The starting design is a nanobody of 122 residues against a MarR family transcriptional regulator from Bacteroidales, and the prediction does not seat it confidently anywhere on that target. Every structure and binding effect described here is computed, not measured.

Target sequence: MKFLCALRDLQRAMVLYENSFLNAYGISLNEGMLLCCLSDKQLKATELAESIELTCSNCSKVIKLAEDKGYIARKIGKEDKRQMLFTLTESGKQKIVEIETNTIALPEVLQDYIKCYENKPNLN

Starting nanobody: QVQLQESGGGLVQAGGSLRLSCAASGTSVSSNPMGWYRQAPGKEREFVATIYRVGITDYADSVKGRFTISRDNAKNTVYLQMNSLKPEDTAVYYCAVILSYLGGGPPPPAYWGQGTQVTVSS

The two are predicted to dock like this:
Amino acid sequence: MKFLCALRDLQRAMVLYENSFLNAYGISLNEGMLLCCLSDKQLKATELAESIELTCSNCSKVIKLAEDKGYIARKIGKEDKRQMLFTLTESGKQKIVEIETNTIALPEVLQDYIKCYENKPNLN
Amino acid sequence: QVQLQESGGGLVQAGGSLRLSCAASGTSVSSNPMGWYRQAPGKEREFVATIYRVGITDYADSVKGRFTISRDNAKNTVYLQMNSLKPEDTAVYYCAVILSYLGGGPPPPAYWGQGTQVTVSS
């Protein structure tokens, strides 16, 4: 069953990359994705969960980890004072730049997929 | 398909100024780090400037204070303002979409433009 072996190889490649990402940057891939979503906008927790496709419970854990490390901050919404918006701190911006300039080896099996993704218009 | 078209090069006297433009299609200039590199005859392509997704910029030591990278998202264009030009700035200038996740190295993997010649006479 070569199809299932191929899926397992992809899964293992992602696990290896996630471990390398954490070791290099001190944050999880999900934390990195969270910072990416805030690169050009402020978002509330539900919007972050939707954008990175996590449950509200898992997204709350990712938010807490990033906030505890000083990469994001919460602000009260301008029109809705009960609404909490998240933004990047200056430290969070520098962390994103660090990720964008570092060259953690992308496992070969993932490289073709990423090249196809890069060809999609309006990537965010 | 990502395409980058540089313009604005030419001949200028030392101390003069030029503004290079890089019009992008097939990608947004705000989706990846964008960079300028240059290559003089007989030399390797070298880093000049980068603008990152969050708007932070970085420059080679040799151009700090003289060159400014910027972008206009509405026009999907990146610029390099070059002031106080010196003969040693003479090179072909290349715009790049930086793909650092594919590996490092000078230069990093990138989509490159065709280049525009800048010549600074004394």

Residues are numbered sequentially along each chain, and every substitution is in the binder.

## Round 1: Arg53 to Lys

Arg53, in CDR2, has no reliable contacts because the binder has no settled pose. Predicted binding strength for the Lys variant seems lower than for the running best, here the starting design. Swapping one long, positive side chain for another leaves the pose unresolved.

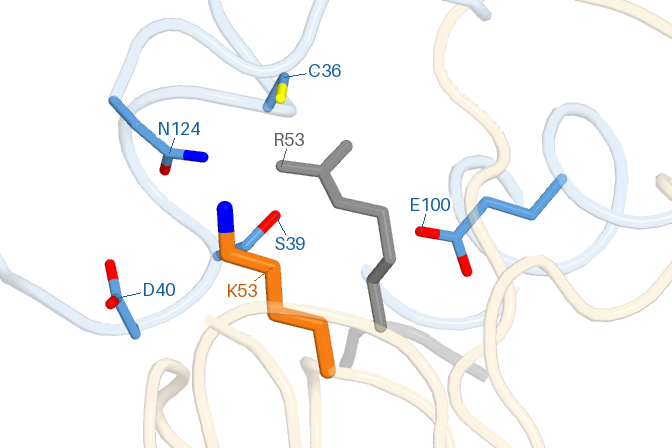
Arg53 to Lys near target Ser39, Asp40 and Glu100, with the old side chain gray, the new one orange and target residues blue. The close-ups each come from a single predicted structure, whose polar contacts are dashed; the text counts only contacts that most of the models share.

## Round 2: Val54 to Asp

Val54, next along CDR2, also has no defined partner. Scoring of the Asp variant against the target places its predicted binding below the running best. The added negative charge brings no dependable pose, so contacts cannot explain the drop.

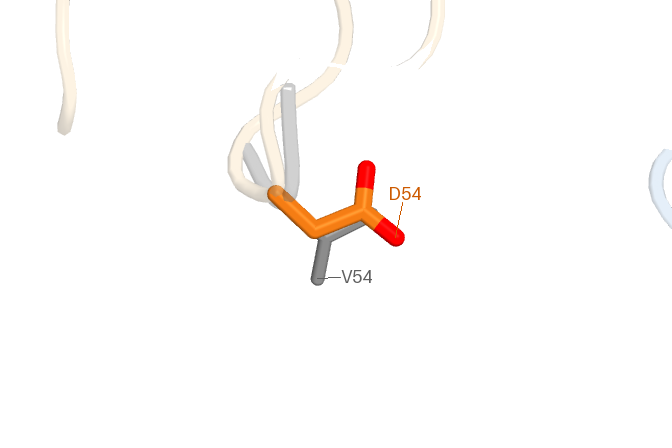
Val54 to Asp, with the old binder laid onto the new pose and no target residue close enough to draw.

## Round 3: Tyr52 to Asn

Tyr52 is a CDR2 aromatic whose contacts are unknown at this stage. If the binder is given Asn here, it is expected to bind the target worse. Placement stays uncertain, though a small amide does offer less packing surface than a ring.

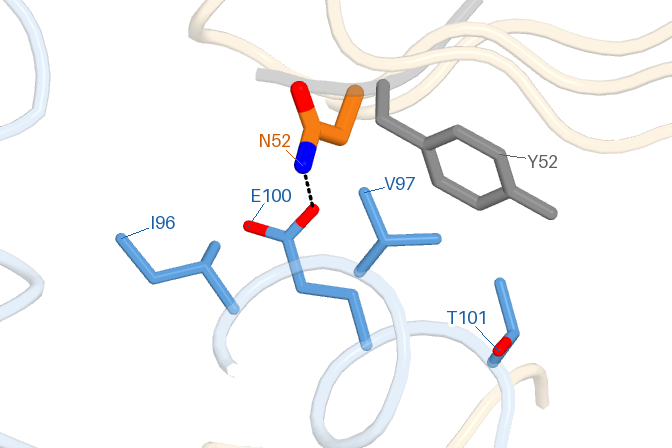
Tyr52 to Asn near target Ile96, Val97, Glu100 and Thr101.

## Round 4: Pro33 to Leu

Pro33, in CDR1, likewise has no assignable contacts. With Leu, the design is predicted to rank below the running best as a binder. It remains unseated, and any cost from losing proline's backbone restraint is conjecture.

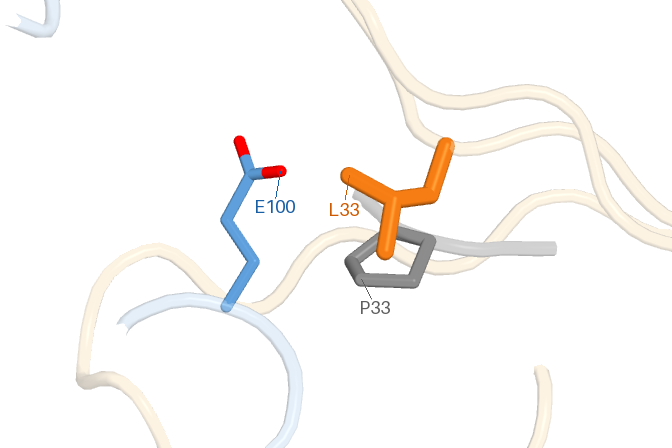
Pro33 to Leu near target Glu100.

## Round 5: Val54 to Glu

The still unplaced Val54 now becomes a longer acid. Following this substitution, the modelled complex is less stable. Again no trustworthy pose emerges, but the Asp and Glu results together suggest that negative charge suits this position poorly.

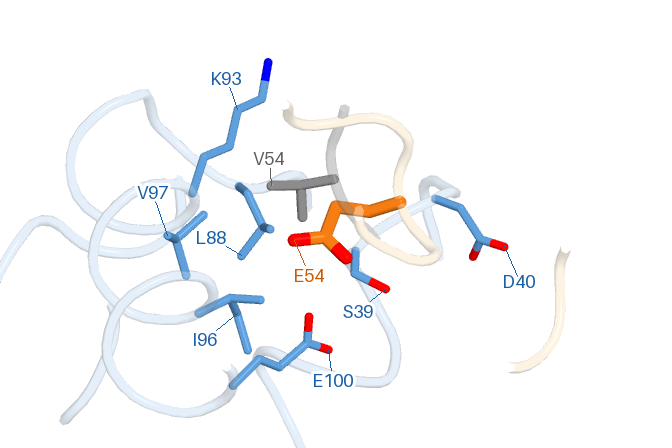
Val54 to Glu near target Ser39, Lys93, Ile96 and Val97.

## Round 6: Arg53 to Ser

Arg53, with no established partner, gives way to a short polar residue. Against the running best, the Ser variant wins on predicted affinity by a large margin and is carried forward.

The binder now has a defined pose, with Ser53 hydrogen bonding to target Glu100 through both backbone and side chain. Arg or Lys might seem the natural partner for a glutamate, but their length probably keeps the loop from approaching closely. A hydroxyl near the backbone lets both groups engage the target.

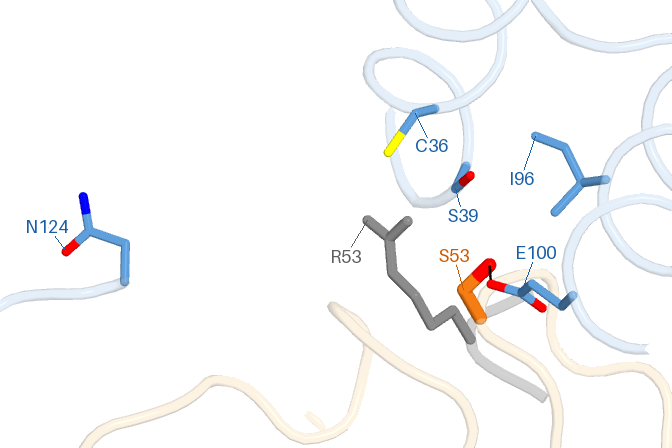
Arg53 to Ser near target Ser39, Ile96 and Glu100.

## Round 7: Tyr111 to Phe

Tyr111, in CDR3, rests against target Glu118 and hydrogen bonds to target Asn119. Predicted binding strength for the Phe variant seems higher than for the running best, and the substitution is kept.

Phe111 packs against both of those helix residues, while the backbone of binder Val2, in the framework, gains a hydrogen bond to Asn119. Removing the hydroxyl plausibly frees Asn119 for this new partner while preserving the ring's packing.

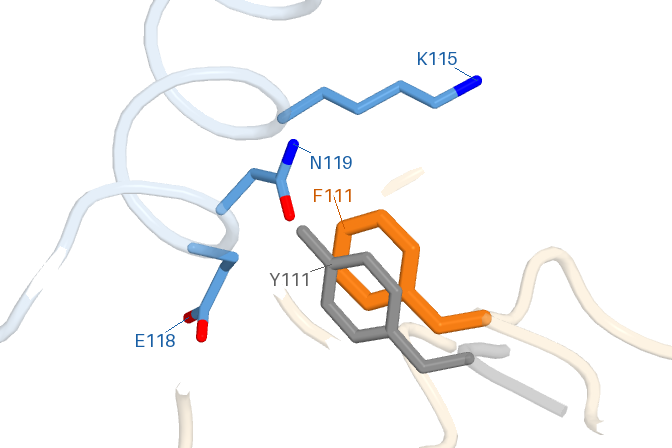
Tyr111 to Phe near target Lys115, Glu118 and Asn119.

## Round 8: Tyr101 to Gly

Tyr101, in CDR3, lies against target Ile114 and Glu118 and hydrogen bonds to the latter. Scoring of the Gly variant places its predicted binding above the running best, so it too is kept.

Gly101 only grazes target Asn102 and Leu106, but its neighbours gain. Binder Ser100 now packs against target Glu100 and hydrogen bonds to its backbone, and binder Leu102 reaches target Ile114. Glycine's small size and flexibility probably let the loop settle better, outweighing the tyrosine's lost contacts.

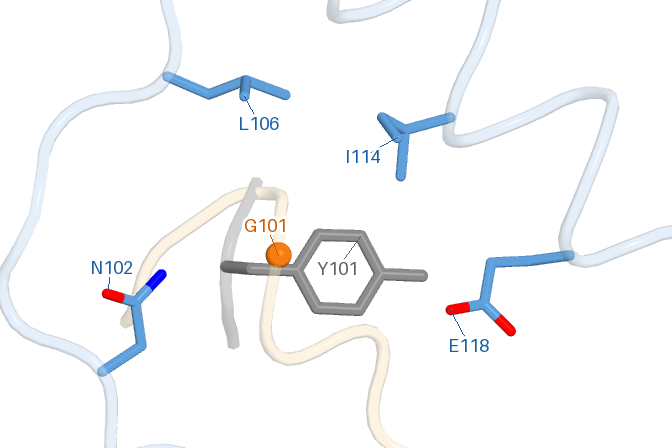
Tyr101 to Gly near target Asn102, Leu106, Ile114 and Glu118.

## Round 9: Pro107 to Asn

Pro107 sits in a proline stretch of CDR3 and makes no lasting contact with the target. Given Asn here, the binder is expected to bind far worse.

Asn107 finds no steady partner either, and a hydrogen bond appears elsewhere, between binder Ser30 and target Asp40. These contacts do not explain the loss; the proline may help hold the loop in shape.

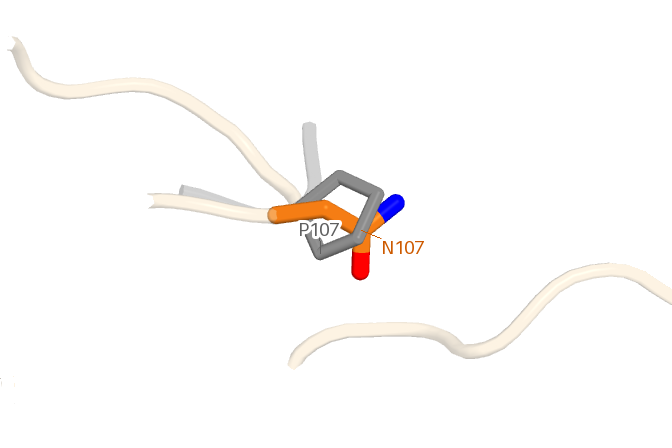
Pro107 to Asn, with no target residue close enough to draw.

## Round 10: Gly101 to Arg

Gly101 has only glancing contact with target Asn102 and Leu106. With Arg, the design is predicted to rank far below the running best.

Arg101 merely brushes target Glu118. Binder Asn32 loses its hydrogen bond to Glu118 and binder Val2 loses its hold on target Asn119, although the Ser30 bond to target Asp40 appears. As with Tyr, a bulky side chain here seems to disturb the fit of other residues.

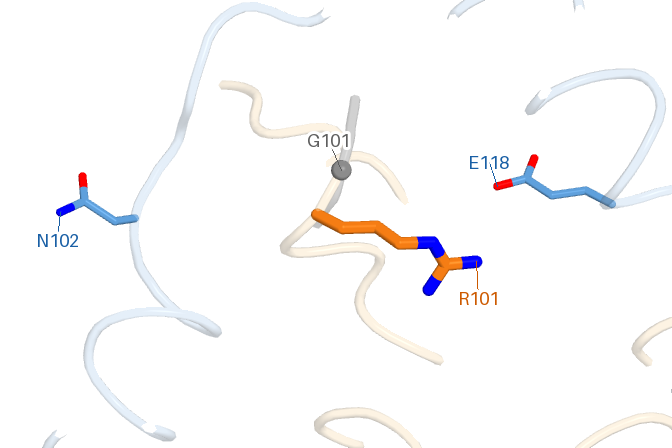
Gly101 to Arg near target Asn102 and Glu118.

## Round 11: Phe111 to Ser

Phe111 packs against target Glu118 and Asn119. Following its substitution with Ser, the modelled complex is less stable.

Ser111 has no persistent contact, and the pose moves. Binder residues 100, 101 and 102 form new hydrogen bonds to target Glu118, Thr103 and Leu106 respectively, but Val2 loses target Asn119 and Asn32 loses its bond to Glu118. The ring probably anchors this end of the interface in a way the new bonds cannot replace.

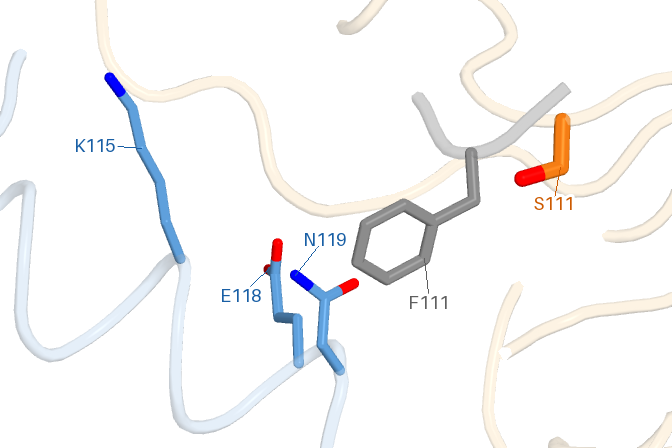
Phe111 to Ser near target Lys115, Glu118 and Asn119.

## Round 12: Ser100 to Asn

Binder Ser100, in CDR3, packs against target Glu100, hydrogen bonds to that residue's backbone, and uses its own backbone to bond to target Asn102. Against the running best, the Asn variant loses heavily on predicted affinity.

Asn100 only skims target Glu100 and Thr103. Val2's packing on target Asn119 and Asn32's bond to target Glu118 disappear, while Ser30 again reaches target Asp40. The amide is probably too large for serine's close hydrogen-bonding geometry.

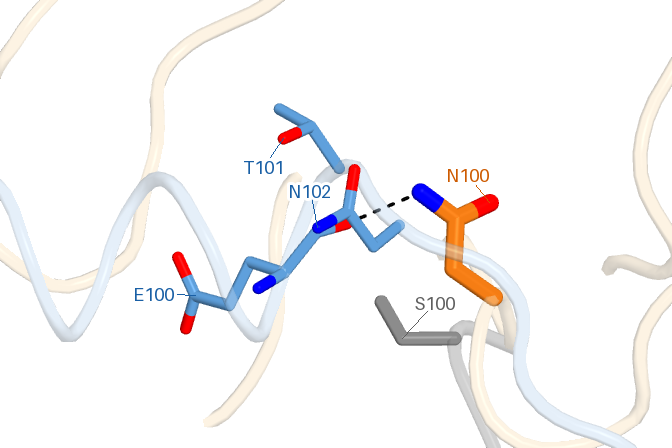
Ser100 to Asn near target Glu100, Thr101 and Asn102.

## Round 13: Gly101 to Pro

Gly101, lightly touching target Asn102 and Leu106, is exchanged for a rigid residue. Predicted binding strength for the Pro variant seems lower than for the running best.

Pro101 packs against target Ile114 and forms a backbone-to-backbone hydrogen bond with target Leu106. Binder Gly105 also bonds to target Thr103, and Ser30 to target Asp40. However, Val2 loses target Asn119 and Asn32 loses its bond to target Glu118. Proline may impose a loop shape that gains locally at the expense of those anchors.

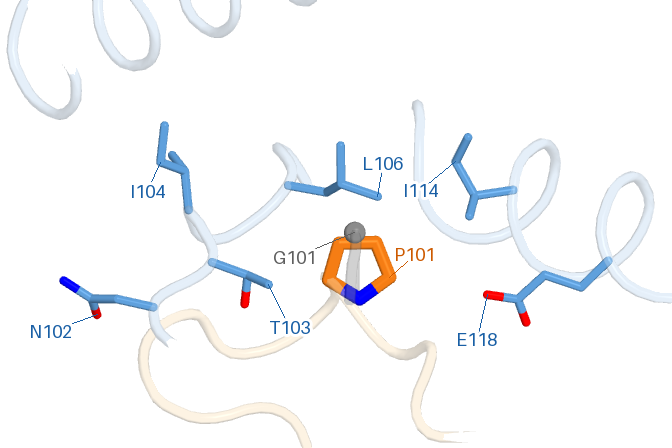
Gly101 to Pro near target Asn102, Leu106, Ile114 and Glu118.

## Round 14: Gly103 to Met

Gly103, in CDR3, makes only faint contact with target Asn102. Scoring of the Met variant places its predicted binding far below the running best.

Met103 packs along target Thr103, Ile104 and Ala105, but binder Leu102 loses its packing on target Gln111. The added bulk, or reduced backbone freedom, may pull that leucine from its best position.

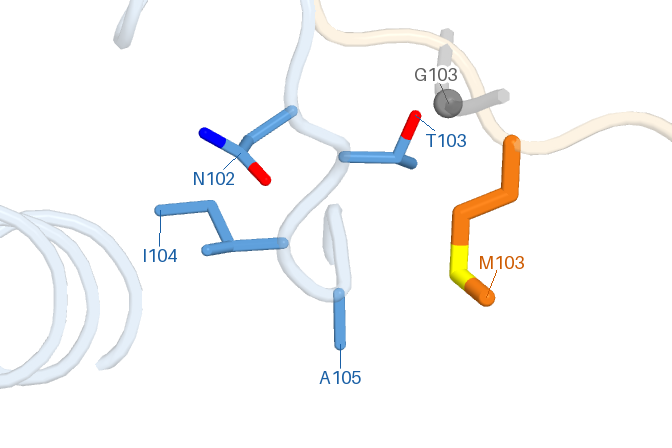
Gly103 to Met near target Asn102, Thr103, Ile104 and Ala105.

## Round 15: Tyr52 to Ile

In the running best, Tyr52 lies across target Val97, Glu100 and Thr101. If the binder is given Ile here, it is expected to bind far worse.

The pose becomes uncertain again. Ile is hydrophobic, but like Asn it lacks the broad, flat ring that seems necessary to cover this helix face.

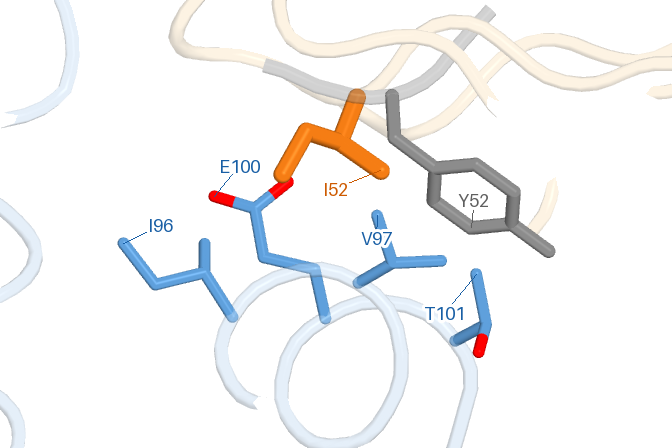
Tyr52 to Ile near target Ile96, Val97, Glu100 and Thr101.

## Round 16: Ser53 to Ala

Ser53 hydrogen bonds to target Glu100 through its side chain and backbone. With Ala, the design is predicted to rank far below the running best.

No reliable pose remains. Ala differs from Ser only by the hydroxyl, so smallness alone appears insufficient: the side-chain hydrogen bond probably matters too.

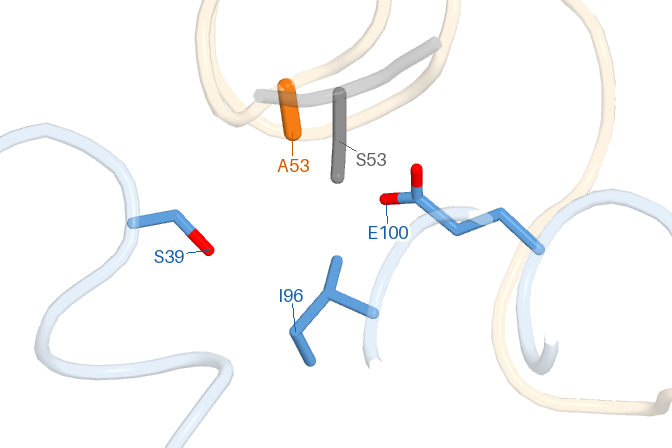
Ser53 to Ala near target Ser39, Ile96 and Glu100.

## Round 17: Ser31 to Thr

Ser31, in CDR1, just brushes target Asn122. Following its substitution with Thr, the modelled complex is about equally stable, and Ser stays.

Thr31 only grazes target Glu100 and Asn122. This peripheral position seems to have room for a methyl group but little use for one.

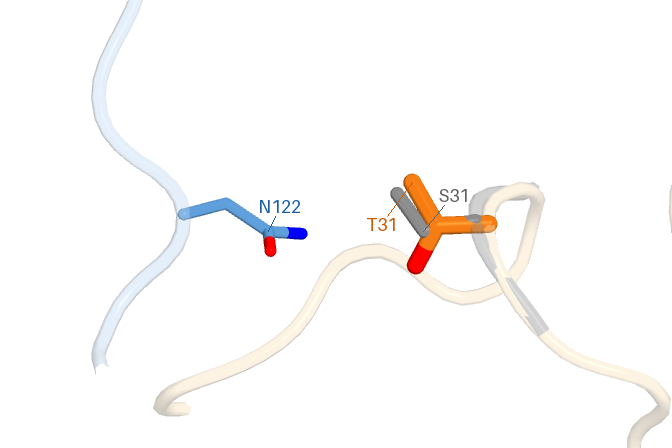
Ser31 to Thr near target Asn122.

## The best design and what the target wants

The best design comes from round 8 and carries Arg53 to Ser, Tyr101 to Gly and Tyr111 to Phe. It is predicted to bind far better than the starting design, with a confidently modelled interface.

Final nanobody: QVQLQESGGGLVQAGGSLRLSCAASGTSVSSNPMGWYRQAPGKEREFVATIYSVGITDYADSVKGRFTISRDNAKNTVYLQMNSLKPEDTAVYYCAVILSGLGGGPPPPAFWGQGTQVTVSS

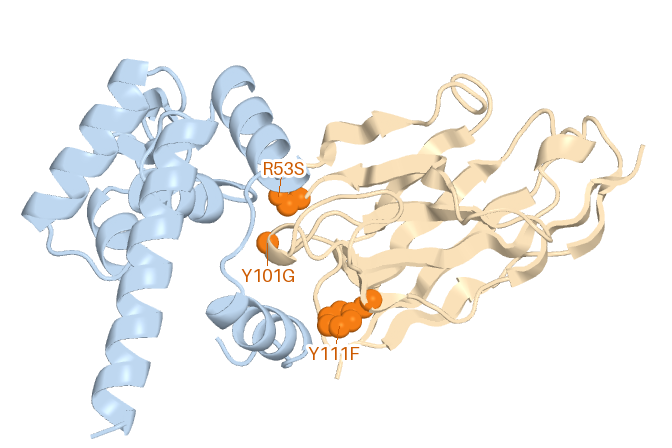
The whole final complex, with the target pale blue, the binder pale orange and the side chains that differ from the start as orange spheres.

The predictions favor a binder that holds two helical patches. The first centres on target Glu100, which prefers short hydroxyl side chains at binder positions 53 and 100, with the Tyr52 ring and Pro33 packed alongside. Nonpolar binder residues extend this patch: Val54 against target Ser39, Lys93 and Ile96, and Ile56 against target Lys93 and Val97.

The second runs from target Gln111 to Asn119. Here the predictions favor Phe at binder position 111, packing on target Glu118 and Asn119. Binder Asn32 hydrogen bonds to Glu118, Leu99 packs against it, Val2 holds Asn119, and Leu102 covers target Gln111, Ile114 and Lys115. Of these, only position 111 is tested by substitution.

In CDR3, the predictions also favor glycine at 101 and 103 and proline at 107, probably for loop shape. They disfavor long basic residues or Ala at 53, acids at 54, Leu at 33, Asn at 100, and losing the ring at 52 or 111. Be wary of new contacts that come at the cost of those to target Glu118 and Asn119, since every such trade here lowers predicted binding.